# A nanobody against a Rap1a immunity protein domain

The nanobody covers a patch of helices and an adjoining loop on its target, a Rap1a immunity protein domain-containing protein. This surface mixes acidic side chains with nonpolar ones and an arginine. All structures and binding outcomes here come from computation rather than measurement.

Target sequence: MRRKGLLKWTLAALLISSAHSAKALNATRCVFLAKAYEFHLQDPATLSQSQAFDAAFFLGYVAGFVGAERSFTLPRESTLADWADIVGRFAKTHPELHDRSRAECVFKALTEAFQQA

Starting nanobody: QVQLVESGGGLVQAGGSLRLSCAASGRTQILLTMGWFRQAPGKEREFVAAIRLVRGSTYYADSVKGRFTISRDNAKNTVYLQMNSLKPEDTAVYYCAASVLSNVRGMERKYYKYWGQGTQVTVSS

Co-folded model of the target and the binder:
């Protein structure tokens, strides 16, 4: 009984650790933008605390990226909501990019939308 | 980059109906607003209707309110203009237009970066 209980706790700890590590890696990837954007579109009352955090973090990340990026000028009429929609829809429609960094995907999405050739 | 193709134009008698379609292709994920403008001979191109693609809110010119309905099918990247109770004054070339902005209220031509080739709508008496 104790030996089985101890092994069960050890296996549970390993599974929790592995899931935590996978979530951390996904959070730095483009796939995070797609998933967090879906939460951003939902009624906040339907979200878990973790999902609500991811949606808020997504908005903050996009805003922070725009504030730090020097390589292009966004239209004066554009808003954080516009940037978030562009970034989120880009990530959703480019699953081949999901393992790339989230910064690369934000840059590509906003460049495609606002940079004129 | 983004291409817009209109269809559904033609000749119709006054009081009749037409449904215009605009299919978007290319990098459509950057588009936040789509709409319709029209230009009658000798006149300036004027706003008809617009729809926000994410939120679905709609805007209409006063001259078409209650008669025209804009709608979208996001799965097909297509917007529609249902034109009912058509009048000879509605005769024009109808242009599909798209914007990367959502906050333009849909009325100012300068905010629409992408345009279709136009489709003729003729309303006879």
């Amino acid at each position: 009984m104790r030996r089985k209980g101890l092994l069960k706790w050890t296996l549970a700890a390993l599974l929790i650790s592995s899931a935590h590590s996978a979530k951390a890696l996904n959070a730095t990837r483009c796939v995070f933008l797609a998933k967090a954007y879906e939460f951003h579109l939902q009624d906040p009352a339907t979200l878990s605390q973790s999902q609500a955090f991811d949606a808020a973090f997504f908005l903050g990340y996009v805003a922070g990226f725009v504030g730090a990026e020097r390589s292009f000028t966004l239209p004066r009429e554009s808003t954080l909501a516009d940037w978030a929609d562009i970034v989120g829809r880009f990530a959703k429609t480019h699953p081949e990019l999901h393992d790339r960094s989230r910064a690369e995907c934000v840059f590509k999405a906003l460049t495609e939308a606002f940079q004129q050739a | 980059q983004v291409q817009l193709v209109e269809s559904g134009g033609g000749l119709v008698q006054a009081g009749g109906s037409l449904r215009l379609s605009c299919a978007a292709s290319g990098r459509t994920q950057i588009l936040l607003t789509m709409g319709w403008f029209r230009q009658a001979p000798g006149k300036e191109r004027e706003f008809v209707a617009a729809i926000r693609l994410v939120r679905g809110s709609t805007y209409y010119a006063d001259s078409v309110k209650g008669r025209f309905t804009i709608s979208r099918d996001n799965a097909k990247n297509t917007v529609y203009l249902q034109m009912n109770s058509l009048k000879p004054e509605d005769t024009a070339v109808y242009y599909c237009a798209a914007s990367v902005l959502s906050n333009v209220r849909g009325m100012e031509r300068k905010y629409y970066k992408y345009w279709g080739q136009g489709t003729q709508v003729t309303v006879s008496s």

Numbering is sequential along each chain and follows no antibody scheme. The binder meets the target through its three binding loops, CDR1, CDR2 and CDR3. Each round makes replacements in the reference, the best design so far, and is judged against it.

## Round 1: N103R

Does N103R hurt binding?

Result: No, predicted binding is essentially unchanged, and the reference stays. In CDR3, Asn103 only grazes the target's Glu77, Thr79 and Asp82. Arginine rests against Thr79 but forms no salt bridge with either acid, which may be why its charge adds nothing.

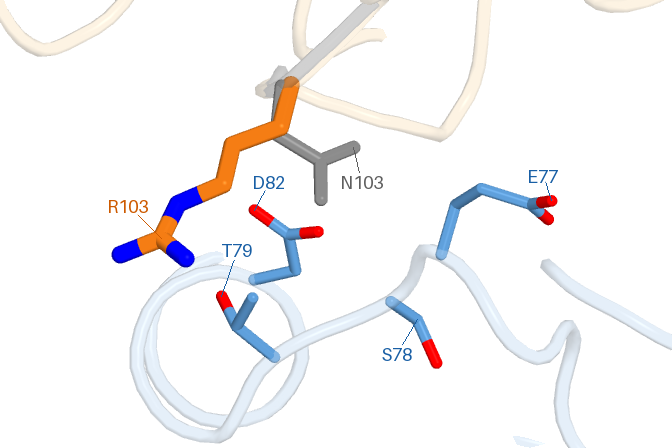
N103R, with the old side chain in gray, the new one in orange, and target residues Glu77, Ser78, Thr79 and Asp82 in blue. Throughout, dashed lines are the polar contacts of just the one model drawn; the text counts only contacts that most of the models share.

## Round 2: L101N and S102N

What do L101N and S102N together do to affinity?

Result: They sharply lower predicted affinity and are dropped. In CDR3, Leu101 lies against the target's Pro75, Glu77 and Ser78, while Ser102 hydrogen-bonds to target Asp82. With two asparagines, the binder cannot be placed reliably. Lost nonpolar packing and a disturbed hydrogen bond are both plausible causes.

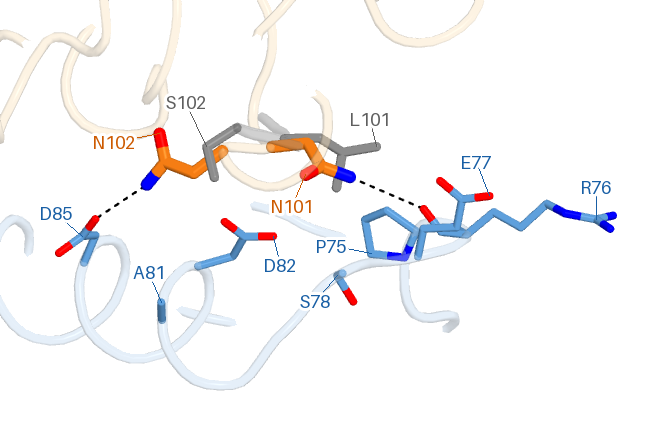
L101N and S102N beside target residues including Pro75, Glu77, Ser78 and Asp82.

## Round 3: R27N and V100Y

Would the variant with R27N and V100Y be a stronger or a weaker candidate?

Result: Weaker, the prediction suggests, so neither replacement is kept. In CDR1, Asn27 trades arginine's packing against target Glu112 for a hydrogen bond, while the binder's Gln29 loses its own bond to that glutamate. In CDR3, Tyr100 contacts target Phe114 as valine does. The lost bond, the lost charge or the added bulk could each contribute.

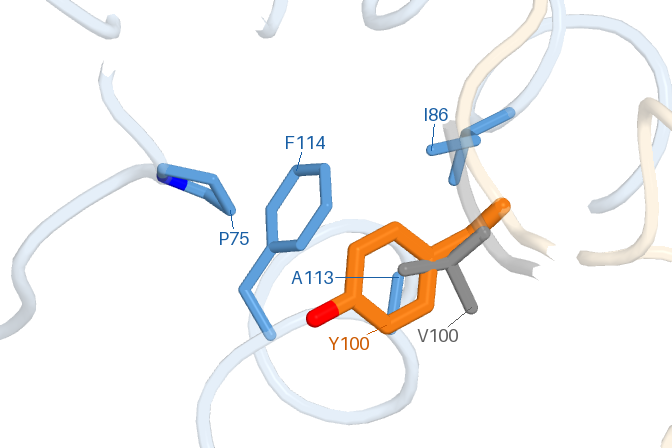
V100Y with target Pro75, Ile86, Ala113 and Phe114.

## Round 4: L101G

Would L101G make the binder better?

Result: Probably not; it looks far worse in the model, and leucine stays. Glycine removes the side chain that covers the target's Pro75, Glu77 and Ser78, and no dependable bound arrangement emerges. The binder probably needs that packing, although glycine may also make CDR3 too flexible.

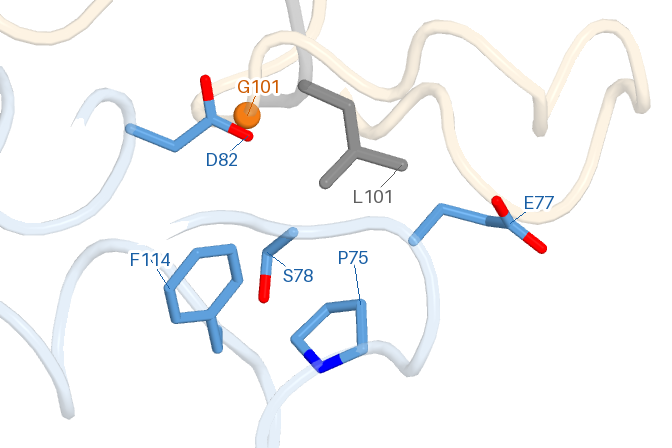
L101G with target Pro75, Glu77, Ser78, Asp82 and Phe114.

## Round 5: S102P

Suppose S102P is introduced. What happens to binding?

Result: Predicted binding decreases greatly, so serine is retained. Proline has no hydroxyl to offer target Asp82 in place of serine's, and its ring restricts the CDR3 backbone. Either effect could explain why the binder's position becomes uncertain.

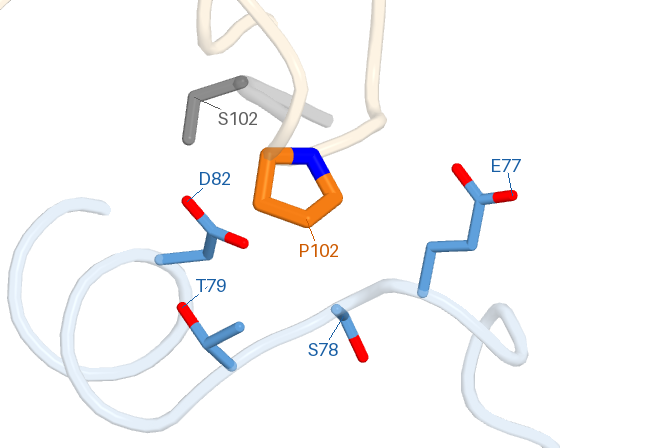
S102P near target Glu77, Ser78, Thr79 and Asp82.

## Round 6: L32A

Does L32A hurt binding?

Result: Yes, it badly hurts predicted binding and is discarded. Leu32 in CDR1 lies across Asp82, Asp85 and Ile86 on a target helix. The alanine variant yields no trustworthy complex, probably because a methyl group cannot fill the space that leucine occupies.

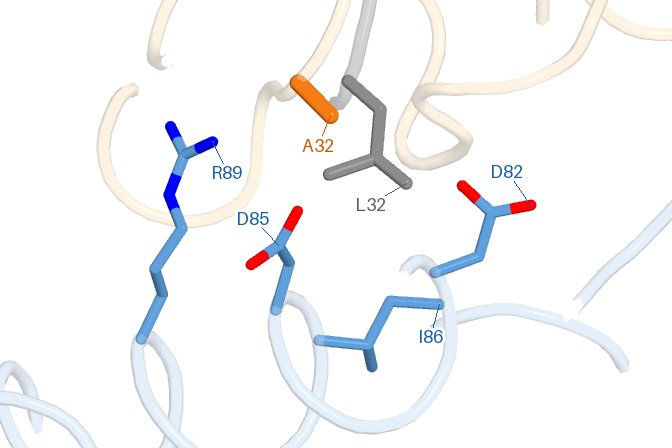
L32A with target Asp82, Asp85, Ile86 and Arg89.

## Round 7: Y111F

What does Y111F do to affinity for the target?

Result: It leaves computed affinity about the same, and the reference stands. Tyr111 in CDR3 both leans on target Glu77 and hydrogen-bonds to it. Phenylalanine preserves the packing without the bond, suggesting that the hydroxyl contributes little, perhaps because water can serve the glutamate equally well.

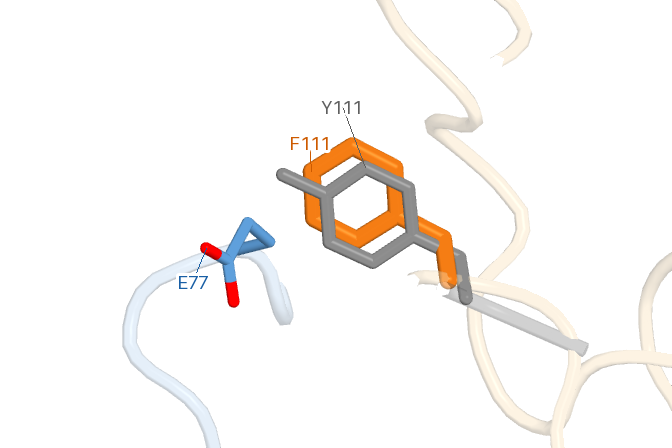
Y111F beside target Glu77.

## Round 8: V54N and N103Y

Would V54N with N103Y give a stronger or a weaker candidate?

Result: Much weaker, by prediction, and the pair is dropped. Val54 in CDR2 sits against target Asp85, whereas the binder's Asn103 only brushes the target. The variant has no reliable placement from which to read new contacts. Making a packed valine polar is a plausible cause, but the bulky tyrosine cannot be ruled out.

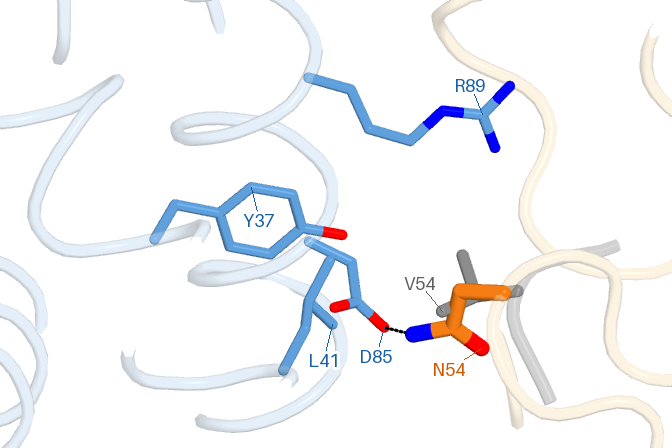
V54N with target Tyr37, Leu41, Asp85 and Arg89.

## Round 9: L31P

Would L31P improve the binder?

Result: Probably not; modelled binding looks worse, so leucine remains. Leu31 in CDR1 has a backbone hydrogen bond with target Arg89, and with proline the binding geometry is uncertain. Proline lacks an amide hydrogen and limits backbone angles, so it may distort the loop that supports this bond.

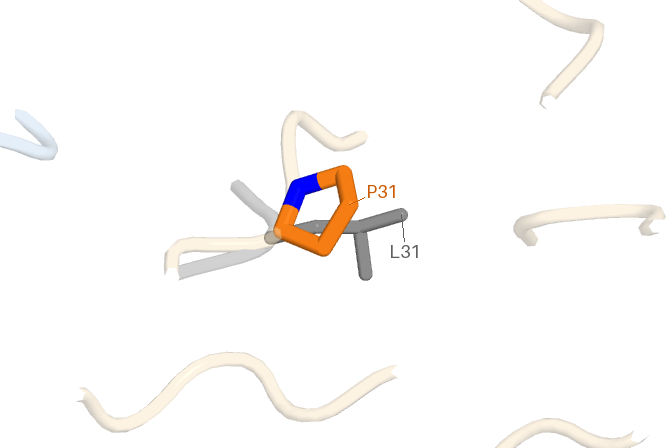
L31P in the binder, with no target residue near enough to be drawn.

## Round 10: R27K

What happens to binding if R27K is introduced?

Result: Predicted binding increases, and this variant becomes the reference. Lys27 in CDR1 keeps arginine's packing against target Glu112 and adds a salt bridge to it. Both side chains are positive, so the gain probably comes from how lysine positions its charge. It comes despite the binder's Leu101 losing its packing against target Pro75.

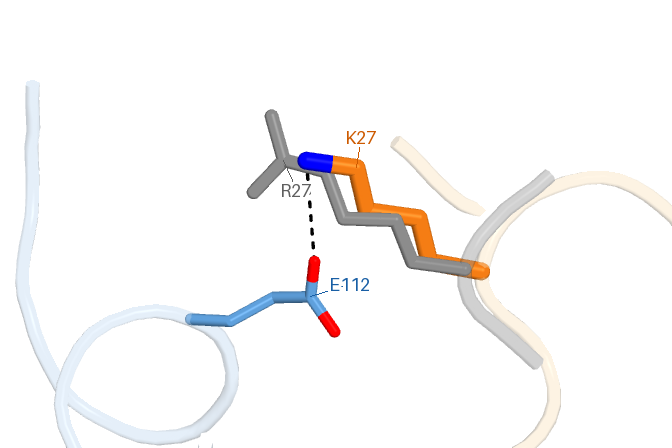
R27K beside target Glu112.

## Round 11: K113Y

Does K113Y hurt binding?

Result: Yes, it hurts predicted binding, and the reference keeps only R27K. The binder's Lys113, in CDR3, skims the target's Ala113 and Gln116, while tyrosine makes similarly faint contact with target Pro75. These marginal contacts do not explain the decline.

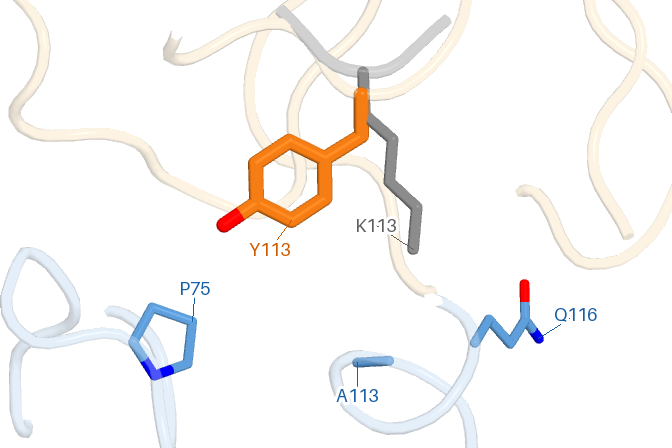
K113Y with target Pro75, Ala113 and Gln116.

## Round 12: N103I

What does N103I do to affinity?

Result: It leaves predicted affinity essentially unchanged and is not adopted. Neither the reference's asparagine nor the new isoleucine holds a lasting contact with the target. Together with N103R, this suggests that position 103 tolerates quite different chemistry because it lies at the edge of the interface.

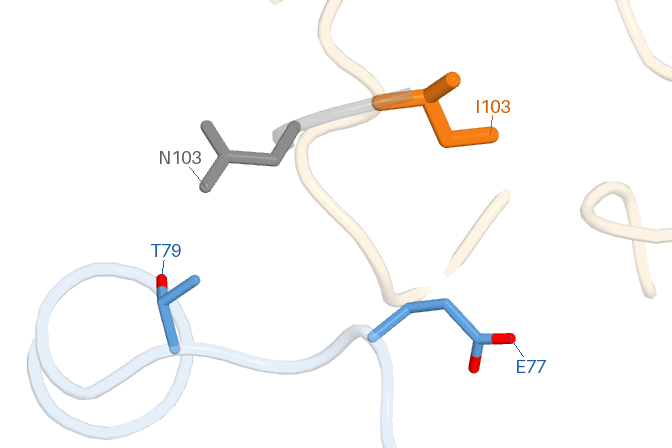
N103I near target Glu77 and Thr79.

## Round 13: R55I

Would the R55I variant be a stronger or a weaker candidate?

Result: Far weaker, it seems from the model, so arginine stays. Arg55 in CDR2 forms a salt bridge with target Asp85, while the shorter, uncharged isoleucine finds no steady partner. The binder's Leu101 regains its packing against target Pro75, but that apparently cannot make up for the missing charge pair.

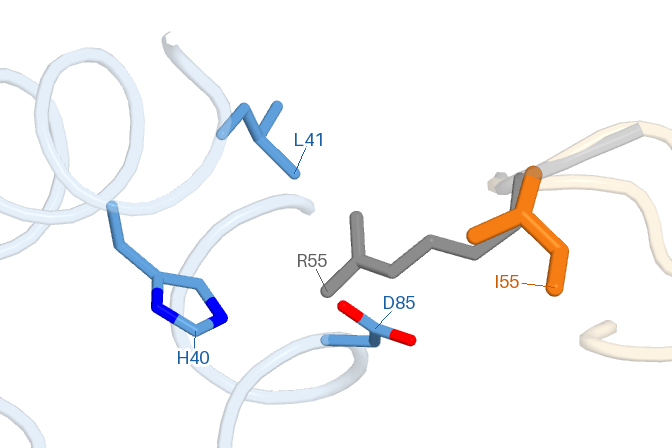
R55I with target His40, Leu41 and Asp85.

## Round 14: Q29K

Would Q29K make the binder better?

Result: Probably not; predicted binding looks much worse, and the replacement is rejected. Gln29 in CDR1 rests against target Arg89, shares a backbone hydrogen bond with it, and also bonds to target Glu112. Lysine gives up these contacts, lies against target Thr93 and puts its positive charge near Arg89. Repulsion and lost bonds probably outweigh the new packing, which includes the binder's Lys113 against target Gln116.

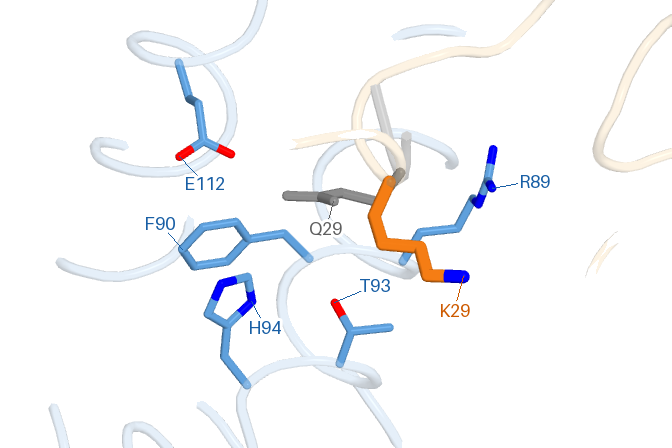
Q29K among target Arg89, Phe90, Thr93, His94 and Glu112.

## Round 15: V100P and K113Y

Suppose V100P and K113Y are introduced together. What happens to binding?

Result: Computed binding increases, and both join R27K in the reference. Pro100 maintains valine's contact with target Phe114. Tyr113 now lies against that ring too, replacing lysine's glancing contacts, and the binder's Tyr114 gains a hydrogen bond to target Gln116.

Since K113Y alone is unfavorable, proline may shape CDR3 in a way that suits the tyrosine. V100P is not tested alone, however, so it could also supply the gain by itself.

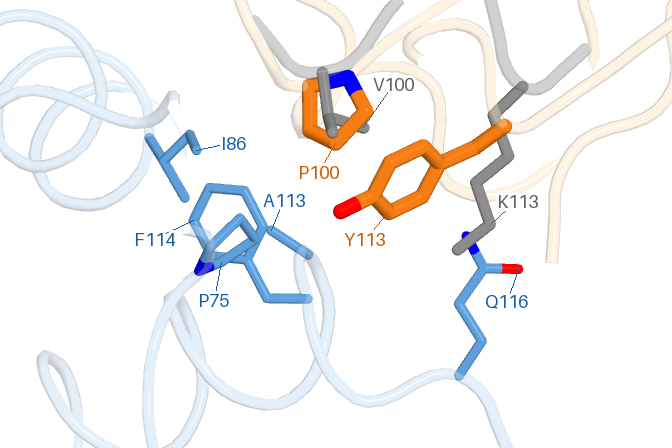
V100P and K113Y with target Pro75, Ile86, Ala113, Phe114 and Gln116.

## Round 16: Q29W

Does Q29W hurt binding?

Result: No, it helps predicted binding and enters the reference. Trp29 loses glutamine's hydrogen bond to target Glu112 but keeps the backbone bond with Arg89, and it nestles among the target's Ile86, Arg89, Phe90, His94, Ala109 and Glu112. The binder's Thr28 also gains a backbone hydrogen bond with Arg89.

A broad, uncharged ring seems to suit this partly nonpolar site, covering it without the repulsion that lysine brings. That apparently outweighs other losses: the binder's Lys27 and Ile30 no longer pack against Glu112, and its Tyr114 loses the bond to target Gln116.

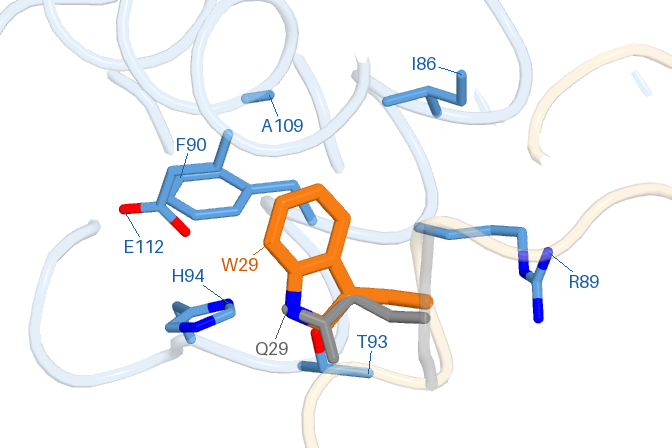
Q29W among target Ile86, Arg89, Phe90, Thr93, His94, Ala109 and Glu112.

## Round 17: V104P

What does V104P do to affinity for the target?

Result: It leaves modelled affinity about where it is, so valine stays. Neither residue makes a persistent target contact from this part of CDR3. That may be why proline is tolerated here, unlike at the hydrogen-bonding binder positions 31 and 102.

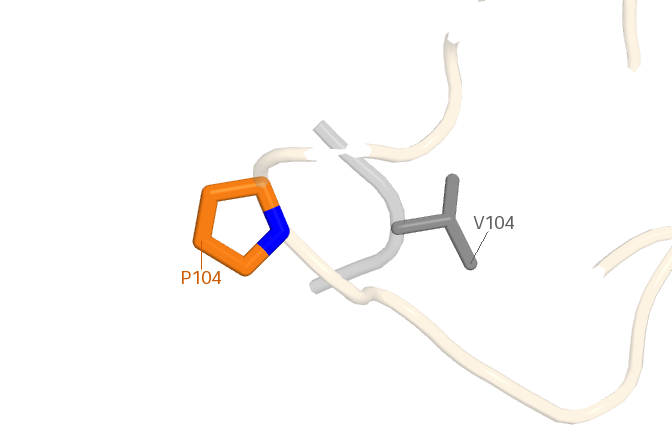
V104P, with the old binder laid onto the new pose and no target residue close enough to be drawn.

## Round 18: G106S

Would the G106S variant be a stronger or a weaker candidate?

Result: Neither; it seems equivalent in the prediction, and the reference is unchanged. Position 106 in CDR3 does not steadily engage the target as glycine or as serine, so the added hydroxyl presumably has nothing there to hold.

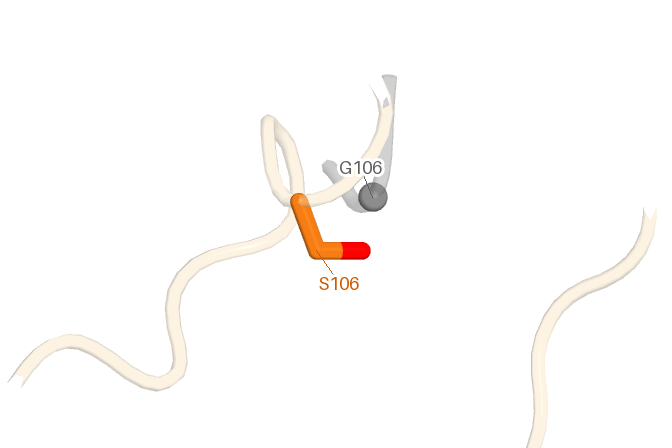
G106S in the binder, with no target residue near enough to appear.

## The final design

The best design overall carries R27K, Q29W, V100P and K113Y. It is predicted to bind far better than the starting nanobody, and its interface is modelled with confidence.

Final sequence: QVQLVESGGGLVQAGGSLRLSCAASGKTWILLTMGWFRQAPGKEREFVAAIRLVRGSTYYADSVKGRFTISRDNAKNTVYLQMNSLKPEDTAVYYCAASPLSNVRGMERKYYYYWGQGTQVTVSS

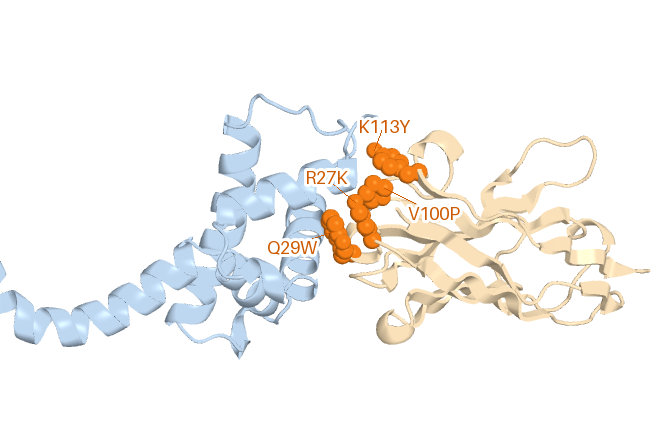
The whole final complex, with the target in pale blue, the binder in pale orange and the side chains that differ from the start as orange spheres.

## What this target wants from a binder

The predictions favor positive side chains placed where they can pair with the target's acids: binder Lys27 with Glu112, and binder Arg55 with Asp85. Beside target Arg89 and Phe90, they favor a large, neutral aromatic residue, tryptophan, at binder position 29. They also favor a CDR1 shape that lets positions 28, 29 and 31 make backbone hydrogen bonds with Arg89.

Elsewhere the preference is largely for nonpolar packing. The binder's Leu32 covers target Asp82, Asp85 and Ile86, and its Leu101 ends up against target Glu77, Ser78 and Phe114. Binder Ile30 and Val54 meet target Ala113 and Asp85, respectively, though neither is tested alone. Binder Pro100, against target Phe114, is favored in combination with Tyr113, and the small, polar Ser102 supplies a hydrogen bond to target Asp82.

The predictions argue against shrinking the binder's leucines at 32 and 101, removing the charge at 55, placing a positive charge at 29, introducing proline at 31 or 102, or making K113Y without V100P. The single replacements tried at binder positions 103, 104, 106 and 111 make little difference to expected binding.